The target is a bacterial helix-turn-helix domain protein, and the chain shown may be one domain of something longer. Domains of this family commonly bind DNA.

Target sequence: MTAPNEKDIRKKFGERLRYLRGIYKLSQEDLAHLCDLDRSYIGGVERGERNVSLLNIKKIADALSISPREFFDE

The site lies mostly between Ile23 and Asp36 of the target, where two stretches of helix flank a loop of Lys25, Leu26 and Ser27. Ala63, Leu64 and Ser65, near the far end of the chain, complete it. The surface is mixed: Tyr24, Leu26, Leu34 and Leu64 offer greasy contact, Glu29, Asp30 and Asp36 bring negative charge, and Lys25 brings positive charge. The binder is a 76-residue helical miniprotein.

Starting binder: SKAEAAAELLEKLKSLNEKERVKAIVEFFKKYFPKFGELLSKQSTLKEMLEAGKKEYPGTIAQKYFEVILKKIKEQ

Every structure described here is modelled, and every verdict on binding is a prediction read from a computed interface, not a measurement. Each design below is compared with the reference, meaning the best design so far.

The first design makes two swaps in helix 1 of the binder, alanine 3 to methionine and alanine 6 to phenylalanine. What happens to predicted binding with this pair is that it goes up by a large margin, and the design becomes the reference. In the starting binder, the model places neither alanine with any confidence. Now Met3 rests against the target's Tyr24 and Leu64, and Phe6 against its Leu26. The likely reason is that larger nonpolar side chains give the helix greasy surface to bury, though the pair alone can't say how much each one adds.

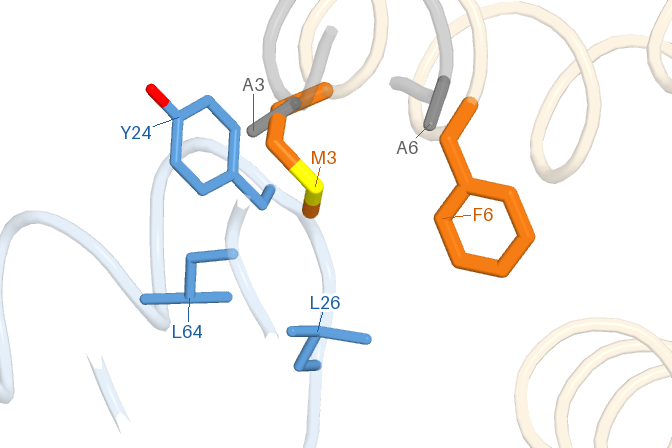
Alanine 3 to methionine and alanine 6 to phenylalanine, with the old side chains in gray, the new ones in orange and the target's Tyr24, Leu26 and Leu64 in blue. Throughout, dashed lines are the polar contacts of just the one model drawn; the description keeps to bonds found in a majority of the models.

The next design has a single swap, methionine 3 to alanine, with Phe6 left in place. Relative to the reference, it is predicted to make the interaction with the target much weaker, so the reference stays. Met3 had been lying against Tyr24 and Leu64; with Ala3 the model no longer settles on a placement it trusts. Alanine is probably too small to replace the lost nonpolar contact, and Phe6 doesn't make up for it.

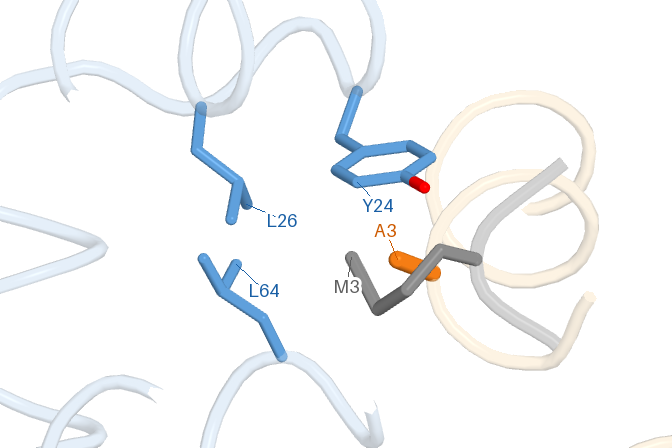
Methionine 3 to alanine, near the target's Tyr24, Leu26 and Leu64.

Two swaps come together here: methionine 3 to glutamine in helix 1, and valine 68 to isoleucine in helix 5. The paired substitution is predicted to reduce affinity for the target, and the reference is kept. Gln3 still touches Tyr24, and its side chain hydrogen-bonds to the backbone of Leu64 and Ser65, but Met3's packing against Leu64 is gone. Ile68 keeps Val68's neighbors, Asp30 and Leu34, and adds Leu26 and His33. Elsewhere, the binder's Lys64 gains a salt bridge with Asp36 while Glu67 loses its packing against His33. The contact list grows as predicted binding falls, so it doesn't explain the result, and neither swap can be singled out.

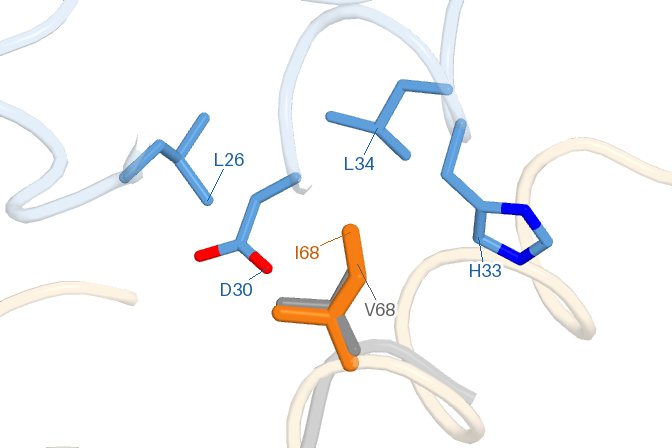
Valine 68 to isoleucine, near the target's Leu26, Asp30, His33 and Leu34.

This design changes both helix 1 positions again, methionine 3 to tyrosine and phenylalanine 6 to tryptophan. What happens to binding with the two swaps is that it is predicted to go down sharply, and the reference stands. Tyr3 meets Ile23 and Tyr24 but gives up Leu64. Trp6 leaves Leu26 for Tyr24, where its side chain also hydrogen-bonds to the backbone, and the binder's Ala7 loses its own place against Tyr24. One plausible reading is that two bulky aromatic groups crowd this helix, but the pair doesn't show which matters more.

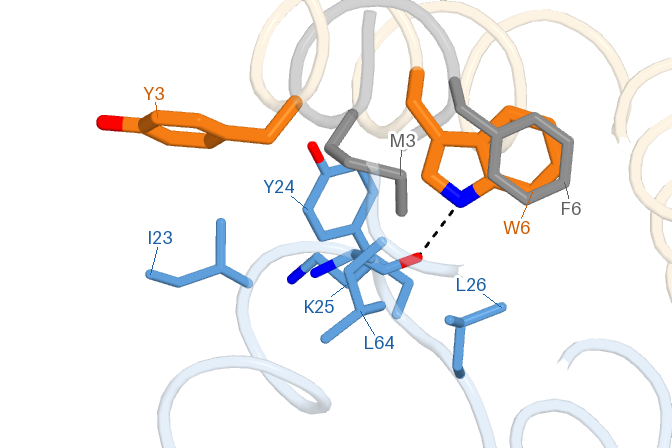
Methionine 3 to tyrosine and phenylalanine 6 to tryptophan, near the target's Ile23, Tyr24, Lys25, Leu26 and Leu64.

Next come alanine 7 to leucine in helix 1 and lysine 64 to glutamate in helix 5. Relative to the reference, the two together are predicted to make the interaction with the target far weaker, and they are not carried forward. In the reference, Ala7 sits against Tyr24 and Lys64 against His33 and Leu34; in the new design neither position has a placement the model trusts. Glu64 would put negative charge near the target's Asp36, which may contribute, but the effect can't be divided between the swaps.

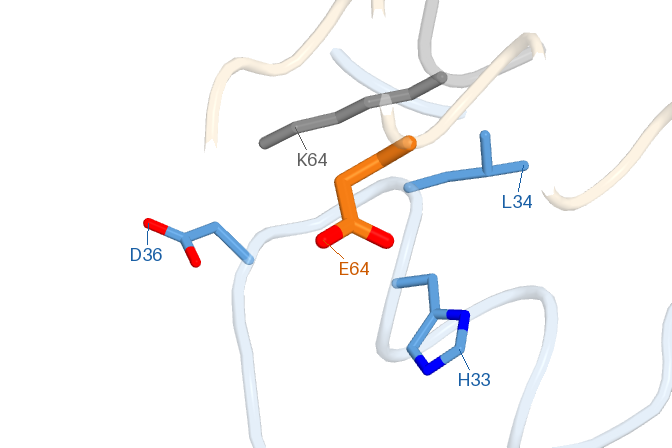
Lysine 64 to glutamate, near the target's His33, Leu34 and Asp36.

A single swap follows near the start of helix 1, lysine 2 to methionine. The substitution is predicted to enhance affinity for the target, and it joins the reference. Lys2 had made a hydrogen bond to Ser65, while Met2 only grazes Leu64 and Ser65. On contacts alone this looks like a loss, so the improvement is left unexplained.

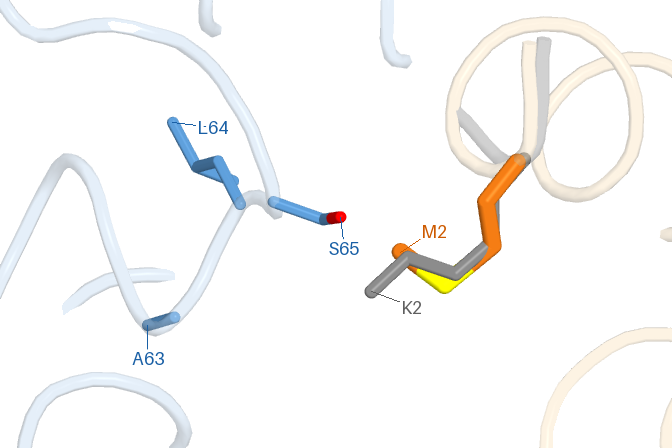
Lysine 2 to methionine, near the target's Ala63, Leu64 and Ser65.

With Met2 now in place, the next design pairs methionine 3 to alanine with phenylalanine 6 to glutamine. What happens to predicted binding with both swaps is that it goes down by a large margin, and the reference holds. Met3 had lain against Tyr24 and Leu64, with Phe6 lightly touching Tyr24 and Leu26; neither replacement is placed with confidence. Both swaps strip nonpolar surface from the helix, which probably hurts. Alanine at position 3 was already costly by itself, so the share due to Gln6 stays unknown.

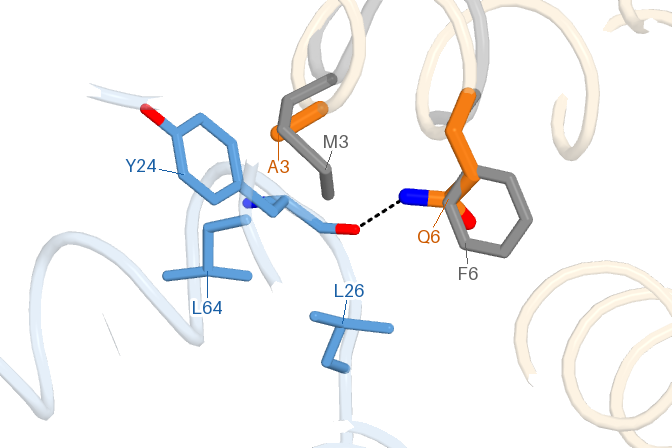
Methionine 3 to alanine and phenylalanine 6 to glutamine, near the target's Tyr24, Leu26 and Leu64.

In helix 5, the swap is tyrosine 65 to leucine. Relative to the reference, it is predicted to make the interaction with the target much weaker, and it is dropped. Tyr65 lies against Leu34 while its side chain hydrogen-bonds to the backbone of Ala63. Leu65 keeps the first contact and loses the second, having no polar group to offer. The binder's Ile61 also comes away from Leu34, while Ala7 picks up Lys25. The missing hydrogen bond is the likeliest cause.

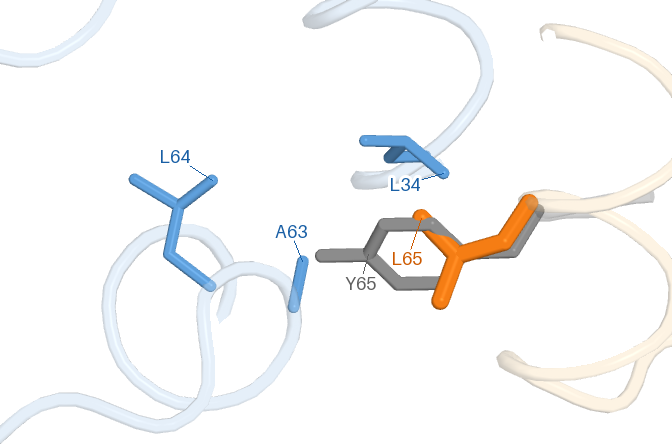
Tyrosine 65 to leucine, near the target's Leu34, Ala63 and Leu64.

Methionine 3 to tyrosine now appears alone, with Phe6 unchanged. This substitution is predicted to reduce affinity for the target severely, and the reference remains. Met3's contacts with Tyr24 and Leu64 give way to no placement the model trusts. Tyrosine is bulkier, more rigid and more polar than methionine, and probably fits this spot poorly.

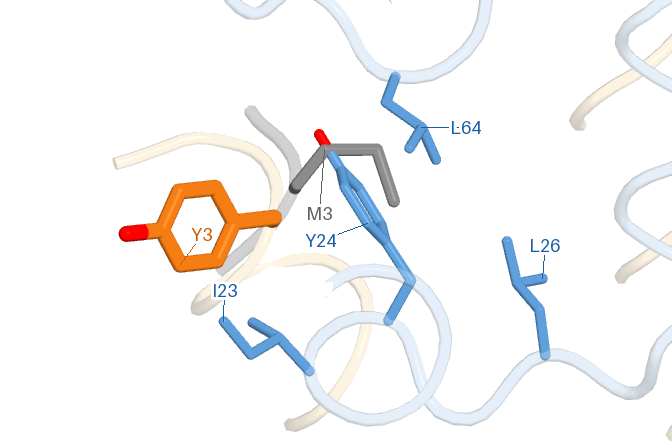
Methionine 3 to tyrosine, near the target's Ile23, Tyr24, Leu26 and Leu64.

Two helix 5 swaps are made at once, tyrosine 65 to tryptophan and valine 68 to alanine. What happens to binding with this pair is that it is predicted to go down a great deal, and the reference is unchanged. Tyr65 had reached Leu34 and the backbone of Ala63, and Val68 had covered Asp30 and Leu34; the model holds neither new residue with confidence. Trp65 is larger and lacks tyrosine's hydroxyl, while Ala68 offers less nonpolar surface, so either could be responsible.

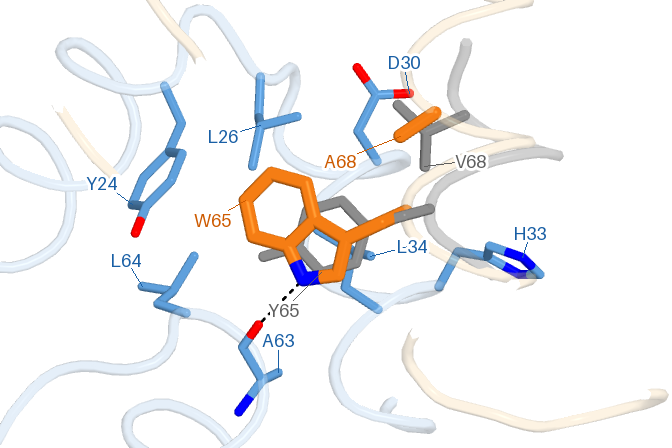
Tyrosine 65 to tryptophan and valine 68 to alanine, near the target's Tyr24, Leu26, Asp30, His33, Leu34, Ala63 and Leu64.

Back in helix 1, the swap is leucine 10 to tyrosine. Relative to the reference, it is predicted to make the interaction with the target weaker, and it is set aside. Leu10 only brushes Tyr24 and Lys25, whereas Tyr10 settles more firmly against Lys25, and Phe6 gains contact with Leu26. The contacts improve while the prediction worsens, so they don't account for the result.

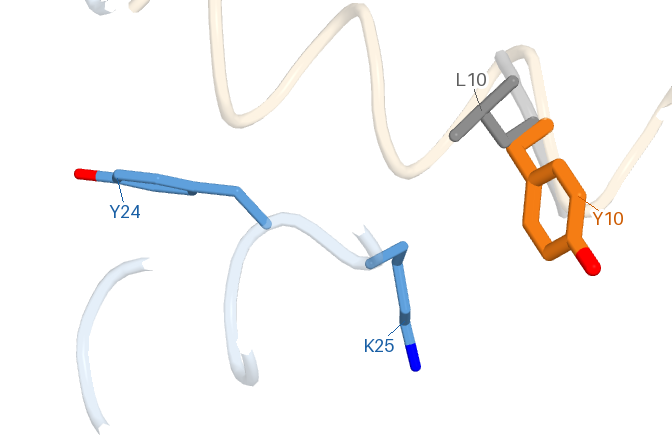
Leucine 10 to tyrosine, near the target's Tyr24 and Lys25.

The next swap is alanine 7 to tryptophan, also in helix 1. The substitution is predicted to reduce affinity for the target by a wide margin, and the reference stays. Trp7 still lies against Tyr24, as Ala7 did, and the binder's Glu11 adds packing against Lys25. Since little contact is lost, the likely problem is size: a small residue suits a close approach, and tryptophan is the bulkiest choice available.

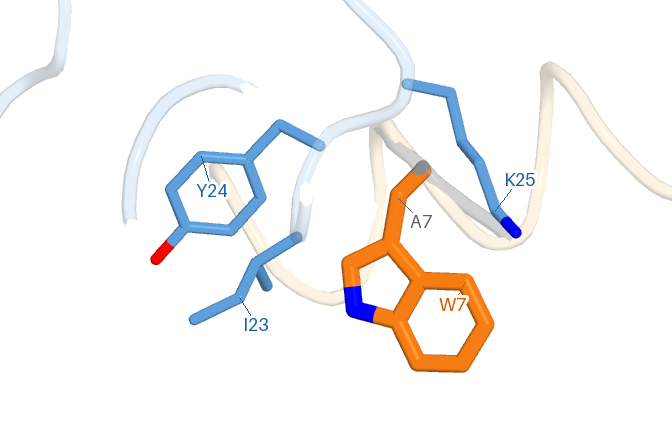
Alanine 7 to tryptophan, near the target's Ile23, Tyr24 and Lys25.

In helix 5, lysine 71 to glutamate reverses a charge. What happens to predicted binding with this swap is that it goes down heavily, and the reference is kept. Lys71 forms a salt bridge with the target's Asp30; Glu71 has no placement the model trusts. Negative facing negative should repel, which is probably the reason.

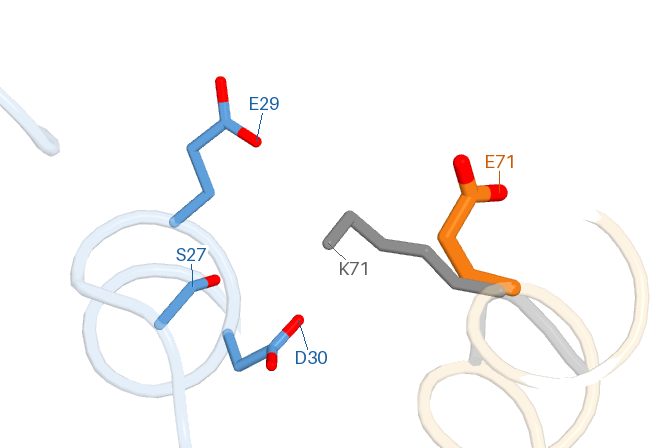
Lysine 71 to glutamate, laid onto the earlier design's pose, near the target's Ser27, Glu29 and Asp30.

Position 65 comes up again, with tyrosine 65 to glutamine. Relative to the reference, the swap is predicted to make the interaction with the target much weaker, and it goes no further. Gln65 only skims Leu34, and the hydrogen bond to the backbone of Ala63 is gone. The binder also shifts on the target, and Lys72 loses its side-chain hydrogen bond to the backbone of Lys25. Glutamine is polar but lacks the aromatic ring, which probably leaves Leu34 poorly covered.

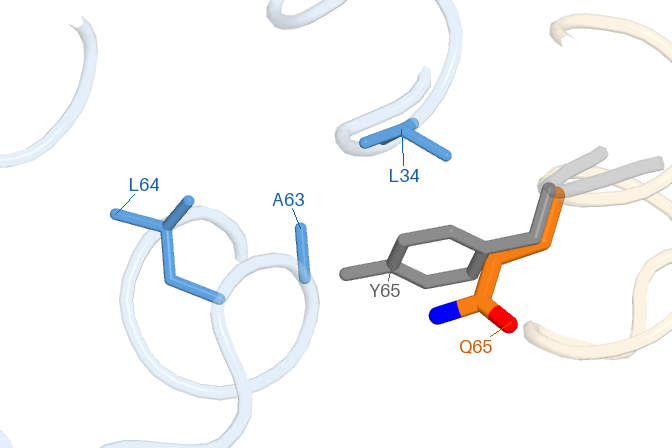
Tyrosine 65 to glutamine, near the target's Leu34, Ala63 and Leu64.

The next swap is methionine 3 to proline. The substitution is predicted to reduce affinity for the target, though less drastically than alanine or tyrosine did here, and the reference stands. Pro3 keeps Tyr24 but loses Leu64. Phe6 gains Leu26 and Ala7 gains Lys25, while Ile61 loses Leu34. Proline's shorter side chain probably can't span both of methionine's partners.

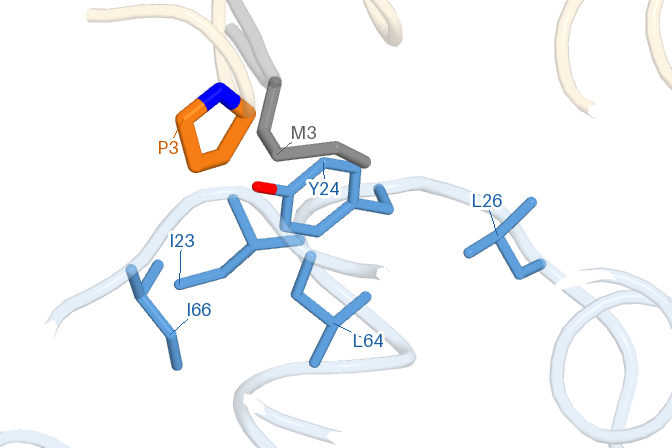
Methionine 3 to proline, near the target's Ile23, Tyr24, Leu26, Leu64 and Ile66.

Helix 3 receives a charge reversal, lysine 35 to glutamate. What happens to binding with this swap is that it is predicted to go up, and the design becomes the reference. Neither Lys35 nor Glu35 has a steady contact with the target, so the interface offers no explanation.

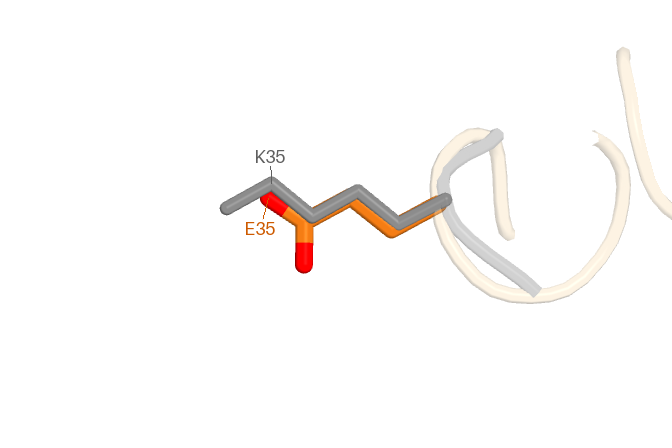
Lysine 35 to glutamate, with no target residue close enough to be drawn.

In helix 1, the swap is glutamate 11 to aspartate. Relative to the reference, it is predicted to make the interaction with the target neither stronger nor weaker, and the reference keeps its glutamate. Both side chains form a salt bridge with the target's Lys25. They carry the same negative charge, which probably explains the tie.

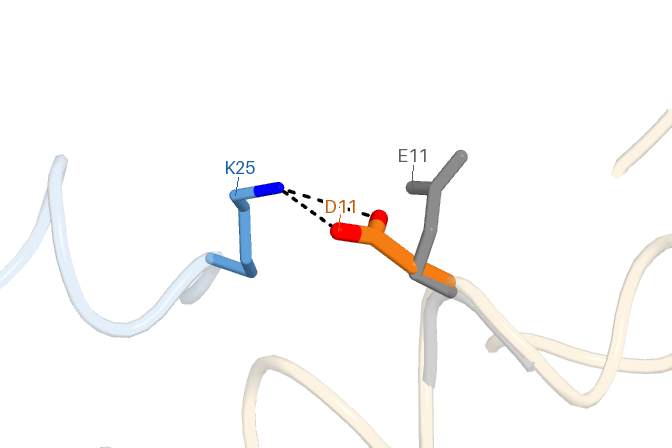
Glutamate 11 to aspartate, near the target's Lys25.

The best design overall is the starting binder with Met2, Met3, Phe6 and Glu35. It is predicted to bind far better than the start, through an interface the model now places with confidence.

Final binder: SMMEAFAELLEKLKSLNEKERVKAIVEFFKKYFPEFGELLSKQSTLKEMLEAGKKEYPGTIAQKYFEVILKKIKEQ

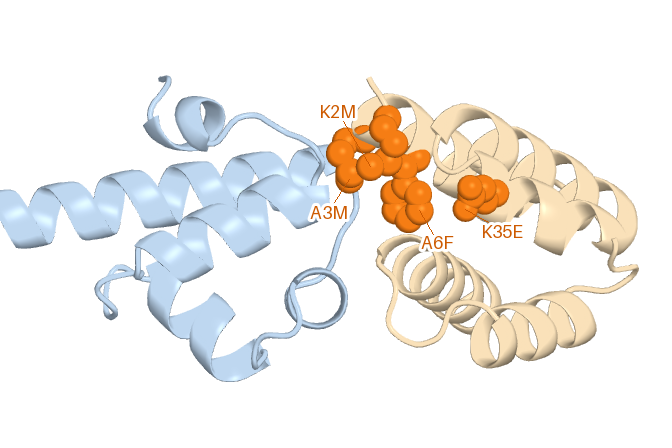
The whole final complex, with the target in pale blue, the binder in pale orange and the side chains that differ from the start as orange spheres.

What this target wants, as far as the predictions go, is a binder that lays two helices across its site. In helix 1, position 3 favors a flexible, nonpolar methionine that reaches both Tyr24 and Leu64; alanine, tyrosine and proline all fall short alone, and glutamine does so alongside another swap. Position 7 favors a small alanine against Tyr24, and tryptophan there is best avoided. Position 11 needs a negative charge for Lys25, with glutamate and aspartate serving equally. Phenylalanine 6 belongs to the best design, but its own share is never isolated.

In helix 5, position 65 favors tyrosine, which combines contact with Leu34 and a hydrogen bond to the backbone of Ala63. Leucine and glutamine each fail to do both, and tryptophan fares badly in a pair. Position 71 calls for a positive charge facing Asp30, never a negative one. Lysine 64 and valine 68 look worth keeping, on weaker evidence, since each changes only alongside another swap. Methionine 2 and glutamate 35 are also favored, but for reasons the contacts don't reveal, and leucine 10 to tyrosine shows that added contact alone is no guarantee of better predicted binding.